User: What surface of the lineage-specific thermal regulator protein does this minibinder cover?

Target: MRQTPPRKPDALQGTLDLLVLKTLSLGPEHGYGIAAHVQRASDDLLRMEEGSLYPALHRMEQAGWITASWQITDNNRRARVYRLARAGHKRLSDEQARWDRLADGVGRVMRFA

Starting binder: MSLREEFFEAFREVLEKLPEEKRMAFQIFAFLGYEEYKAAEAAGDREGAERILRELIRYFRRLAAAQ

Advisor: Mainly through its second helix, it covers the target's loop around L45 and helical surfaces around L12 and W99–M110. All structures and outcomes here are computed, so experiments might show otherwise.

User: Binder F7 and F11, in helix 1, rest on target L45. Does F7→W with F11→W strengthen binding?

Advisor: No, predicted binding gets far weaker, so the starting design remains the incumbent, on which substitutions are made. No reliable pose emerges; two tryptophans may crowd the loop.

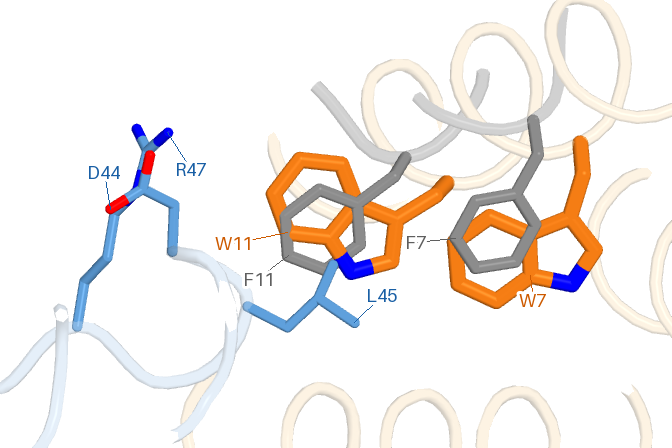
F7→W and F11→W by target D44, L45 and R47, with old side chains gray, new ones orange and target residues blue. In every panel, a dashed line is a polar contact in that particular model; the text goes by what most predictions agree on, which may be fewer bonds.

User: In helix 2, F31 touches target S42, L45, L46 and W99; Y34 touches D43 and L45; E36 meets G107 and M110 and pairs with R111. What's the outcome of F31→Y, Y34→W and E36→K?

Advisor: A predicted improvement, making a new incumbent. Y31 keeps those contacts, W34 hydrogen-bonds to target D43, and K36 loses the salt bridge, only grazing the target. The hydrogen bond may help, though no substitution is isolated.

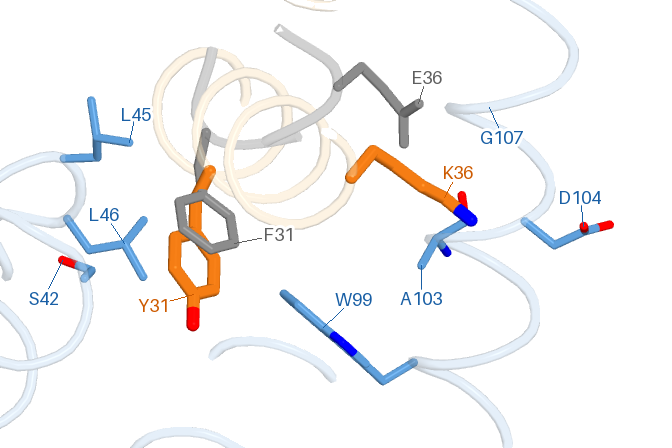
F31→Y and E36→K by target L45, W99 and D104.

User: Binder F8 touches target L45, Q27 hydrogen-bonds to R47's backbone, and L32 nestles among W99, L102, A103 and V106. Tighter or looser after F8→I, Q27→V and L32→V?

Advisor: Much looser in the model, with no dependable placement. Valine's side chain cannot hydrogen-bond, and smaller residues probably leave gaps.

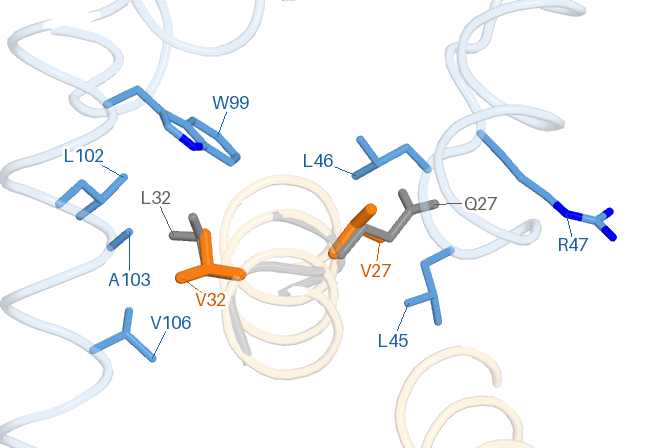
Q27→V and L32→V on the earlier pose, by target R47 and W99.

User: Binder G48 and I52, in helix 3, lack steady target contacts. Would G48→M and I52→M disrupt binding?

Advisor: No, they enhance predicted binding and carry forward. Both methionines reach target F112, plausibly extending the hydrophobic interface, and binder K36 gains a salt bridge to D104.

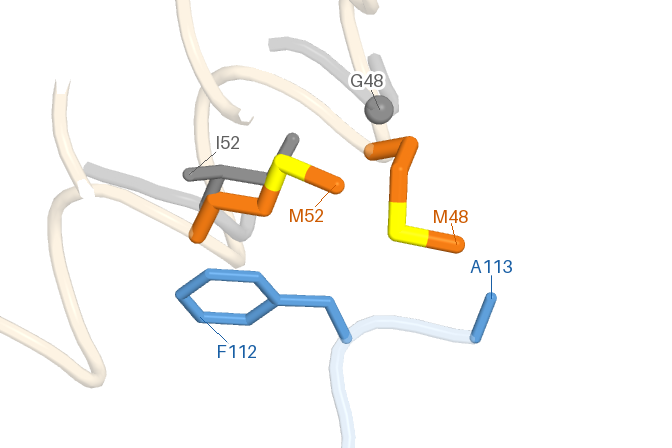
G48→M and I52→M by target F112 and A113.

User: Binder E20 sits near like-charged target E49, and E55 grazes M110 and F112. Do E20→H and E55→I leave affinity intact?

Advisor: Yes, computed affinity is about the same, and the incumbent stays. H20 hydrogen-bonds to target E49 and I55 remains peripheral. Losing binder F29's packing and K36's salt bridge may offset any gain.

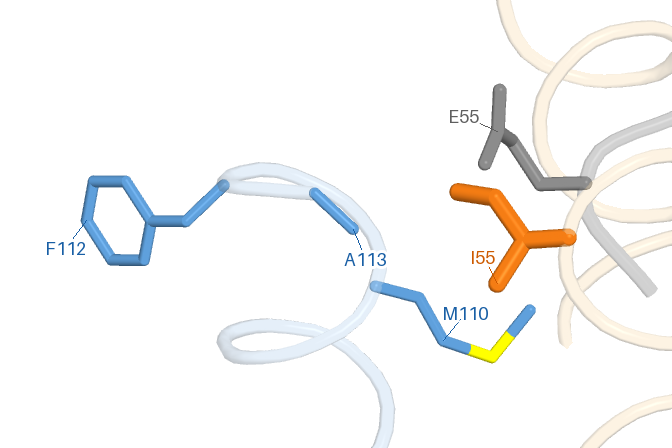
E55→I by target M110, F112 and A113.

User: Binder Q27 now skims target L45–R47, L56 touches M110 and F112, and Y59 touches M110. Would the Q27→L, L56→V, Y59→Q design bind weaker than the incumbent, or stronger?

Advisor: Far weaker, the prediction says, with no settled pose. Stripping hydrophobic cover from target M110 may contribute.

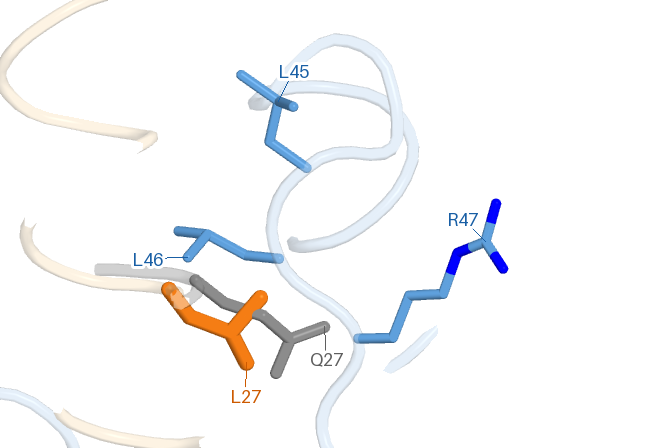
Q27→L on the earlier pose, by target L45–R47.

User: Binder F29 lies against target V106 and shares M110 with binder Y59. Do F29→Q and Y59→V strengthen binding?

Advisor: No, modelled binding gets weaker. Those contacts vanish, the binder shifts, and its L32 loses target L102, A103 and V106. The rings probably brace this side of the interface.

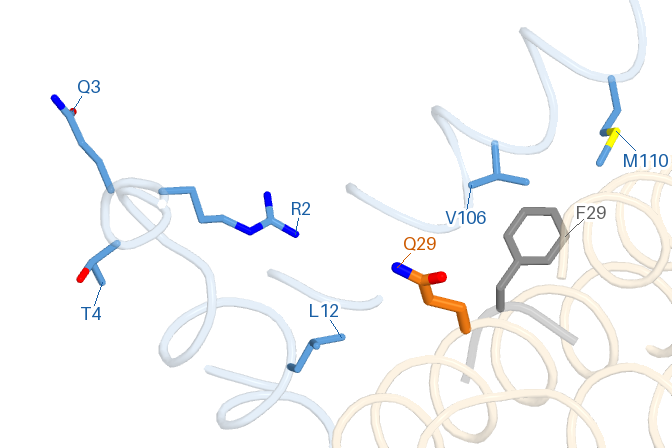
F29→Q by target L12, V106 and M110.

User: Binder I28 touches target T15 and W99, F29 covers V106 and M110, and K36 meets A103 and F112 while pairing with D104. What's the outcome of I28→R, F29→L and K36→E?

Advisor: A large predicted reduction, leaving the placement uncertain. Arginine probably buries a charge, and glutamate could repel target D104.

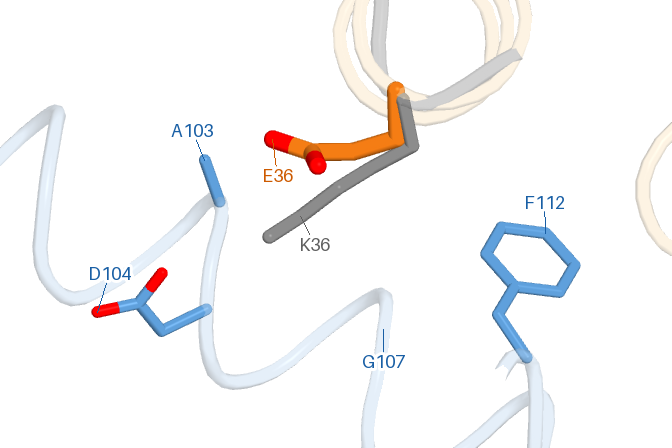
K36→E on the earlier pose, by target A103, D104 and F112.

User: Binder F7 touches target L45, I28 meets T15 and W99, and L32 fills the patch from W99 to V106. Tighter or looser after F7→W, I28→V and L32→K?

Advisor: Far looser, as modelled. The pose shifts: W7 retains target L45, but V28 keeps only T15 and K32 only W99. Lysine's charge likely suits that oily patch poorly.

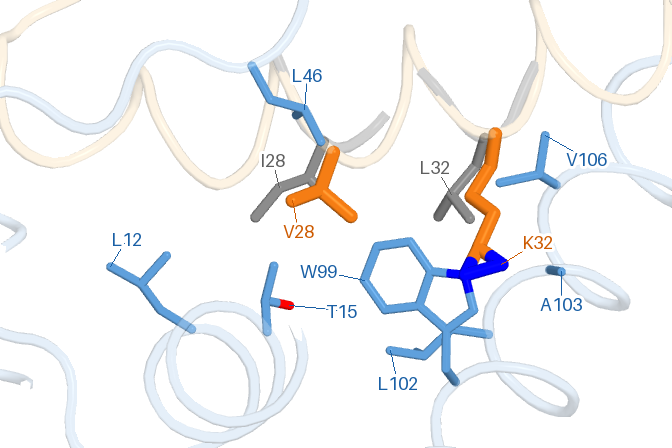
I28→V and L32→K by target T15, W99 and V106.

User: Binder F7 rests on target L45, which A30 just brushes. Would F7→M and A30→L disrupt binding?

Advisor: Yes, predicted binding is severely disrupted, and no clear pose forms. Binder position 30 may lack room for leucine.

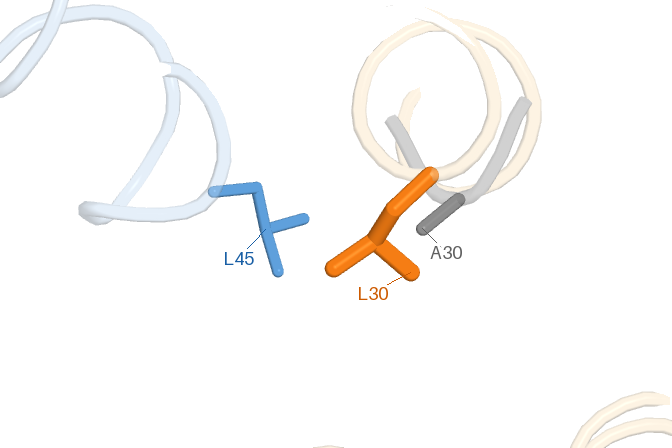
A30→L on the earlier pose, by target L45.

User: Binder Q27 and A30 skim the target's L45 loop, while L56 touches M110 and F112. Do Q27→M, A30→L and L56→W leave affinity intact?

Advisor: No, computed affinity drops sharply. Added bulk may be responsible, but there is no trustworthy pose to show it.

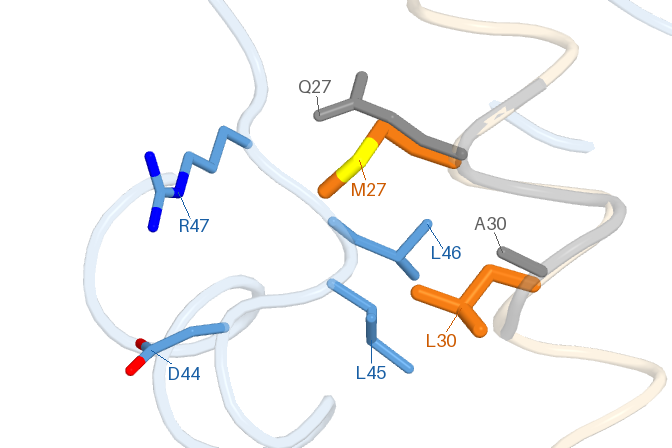
Q27→M and A30→L on the earlier pose, by target D44–R47.

User: Binder F8 touches target L45, M24 meets L12 and L16, and Q27 grazes L45–R47. Would the F8→Y, M24→F, Q27→E design bind weaker or stronger?

Advisor: Stronger, by prediction, and it becomes the incumbent. Y8 adds a hydrogen bond to target D43's backbone, F24 lies against L16 and L19, and E27 contacts L46 while hydrogen-bonding to R47's backbone. Together they plausibly secure the loop and improve packing beside it.

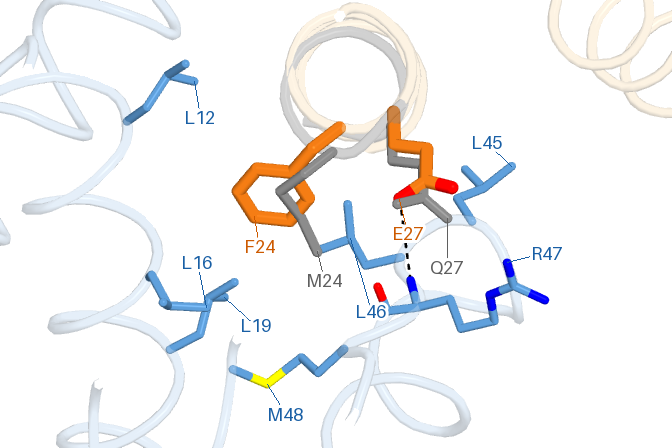
M24→F and Q27→E by target L16, L19, L46 and R47.

User: Binder F11 touches target L45, and F24 and E27 hold those new contacts. Do F11→D, F24→I and E27→D strengthen binding?

Advisor: No, expected binding gets much weaker, with no reliable placement. Aspartate is probably too polar beside target L45 and too short to reach R47.

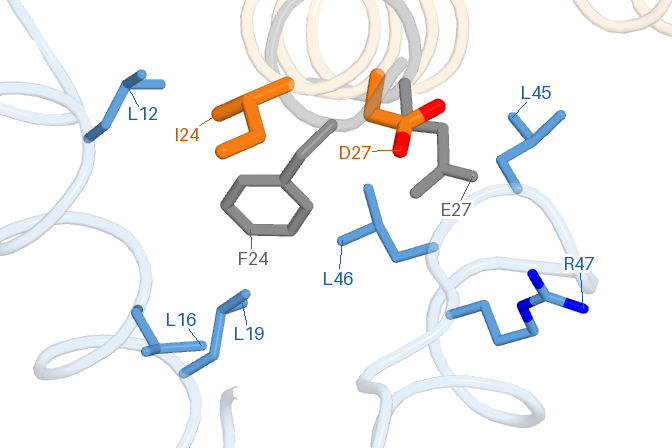
F24→I and E27→D on the earlier pose, by target L16, L19 and R47.

User: Binder Y8 holds target D43 and L45, E27 holds L46 and R47, and Y31 touches S42, L45, L46 and W99. What's the outcome of Y8→R, E27→Q and Y31→L?

Advisor: A reduction in predicted binding. R8 keeps the backbone bond but loses target L45, Q27 bonds to L45's backbone instead, and L31 keeps the same partners. Losing aromatic surface may be the cost.

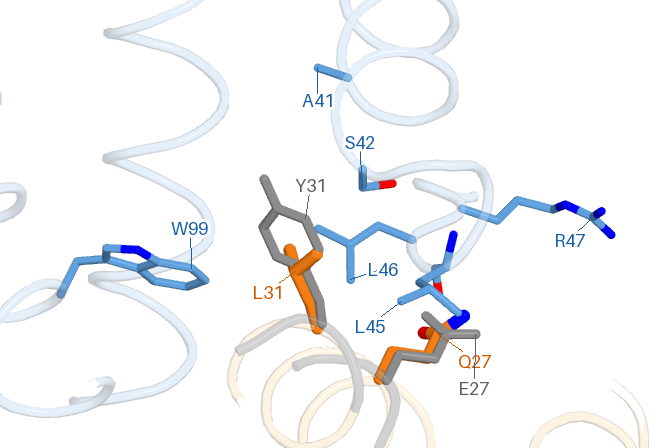
E27→Q and Y31→L by target S42, L45–R47 and W99.

User: Binder A30 brushes target L45, G33 grazes V106 and F112, and L56 touches M110 and F112. Tighter or looser after A30→W, G33→D and L56→Y?

Advisor: Much looser in the prediction, without a settled pose. Large rings and a new charge probably fit these close quarters badly.

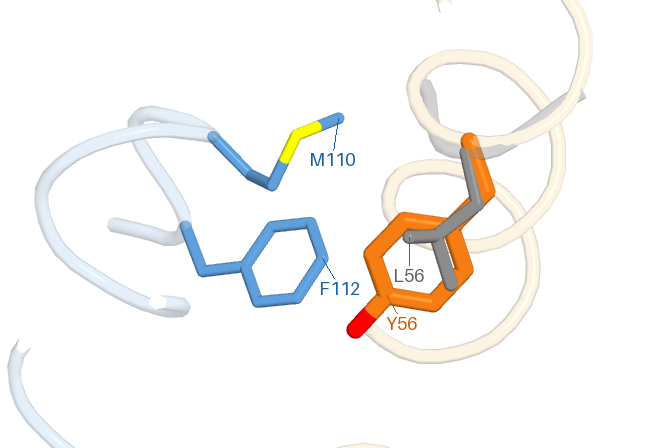
L56→Y on the earlier pose, by target M110 and F112.

User: Binder E27 holds target L46 and R47, W34 bonds to D43 and touches L45, and binder M48 now only grazes A113. Would E27→Q, W34→Y and M48→G disrupt binding?

Advisor: Yes, modelled binding weakens. Q27 keeps the backbone bond but loses target L46, Y34 packs without its hydrogen bond, and G48 has no steady contact. Binder L56 and Y59 also leave target M110; these losses probably add up.

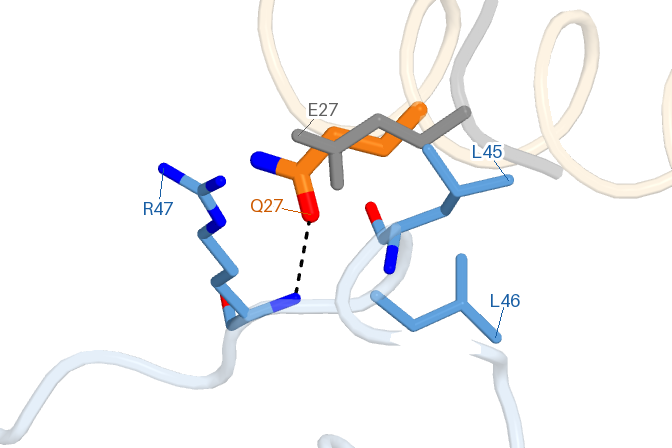
E27→Q by target L45–R47.

User: With binder E27 on target L46 and R47, and L32 among W99, L102, A103 and V106, do E27→V and L32→M leave affinity intact?

Advisor: No, predicted affinity falls steeply, and the pose is unresolved. Valine forfeits side-chain hydrogen bonding, and methionine may fit less snugly than leucine.

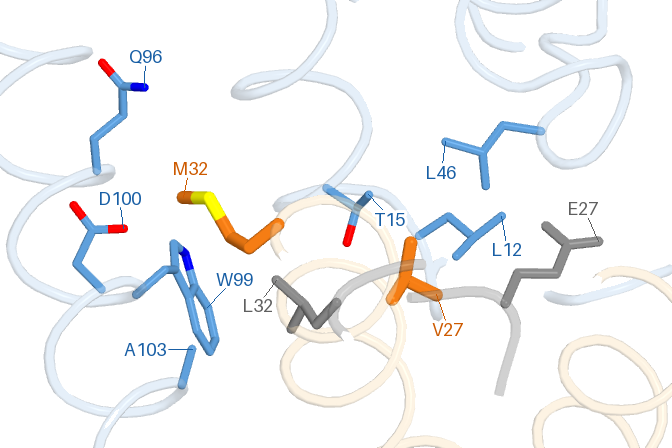
E27→V and L32→M on the earlier pose, by target L46, W99 and A103.

User: Which design comes out best?

Advisor: The incumbent carrying F8→Y, M24→F, Q27→E, F31→Y, Y34→W, E36→K, G48→M and I52→M. It is predicted to bind far better than the start, with a confidently modelled interface.

Final binder: MSLREEFYEAFREVLEKLPEEKRFAFEIFAYLGWEKYKAAEAAGDREMAERMLRELIRYFRRLAAAQ

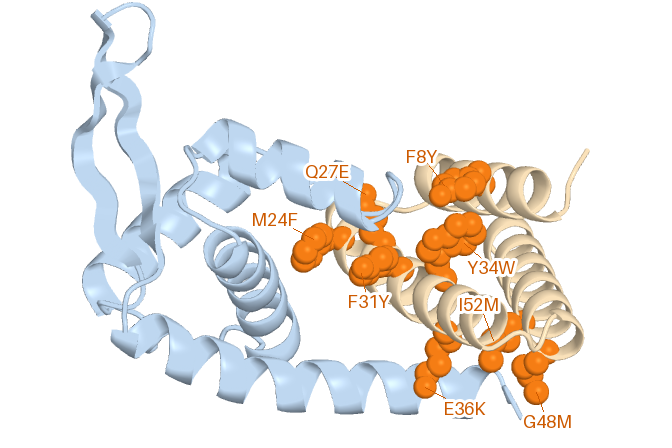
The final complex, target pale blue and binder pale orange, with side chains that differ from the start as orange spheres.

User: What does this target want from a binder?

Advisor: The predictions favor a hydrophobic face edged with hydrogen bonds, though substitutions come in groups, so individual roles are inferred. Binder aromatics F7, Y8, F11, Y31 and W34 surround target L45, while Y8 and W34 bond to target D43 and E27 reaches R47's backbone.

Nonpolar side chains suit the rest: binder F24 on target L16 and L19, I28 and L32 against target W99, and F29, M52, L56 and Y59 across target V106, M110 and F112.

The predictions argue against charges at binder positions 11, 28 and 32, enlarging A30 or G33, nonpolar or shortened side chains at 27, and large rings at 56.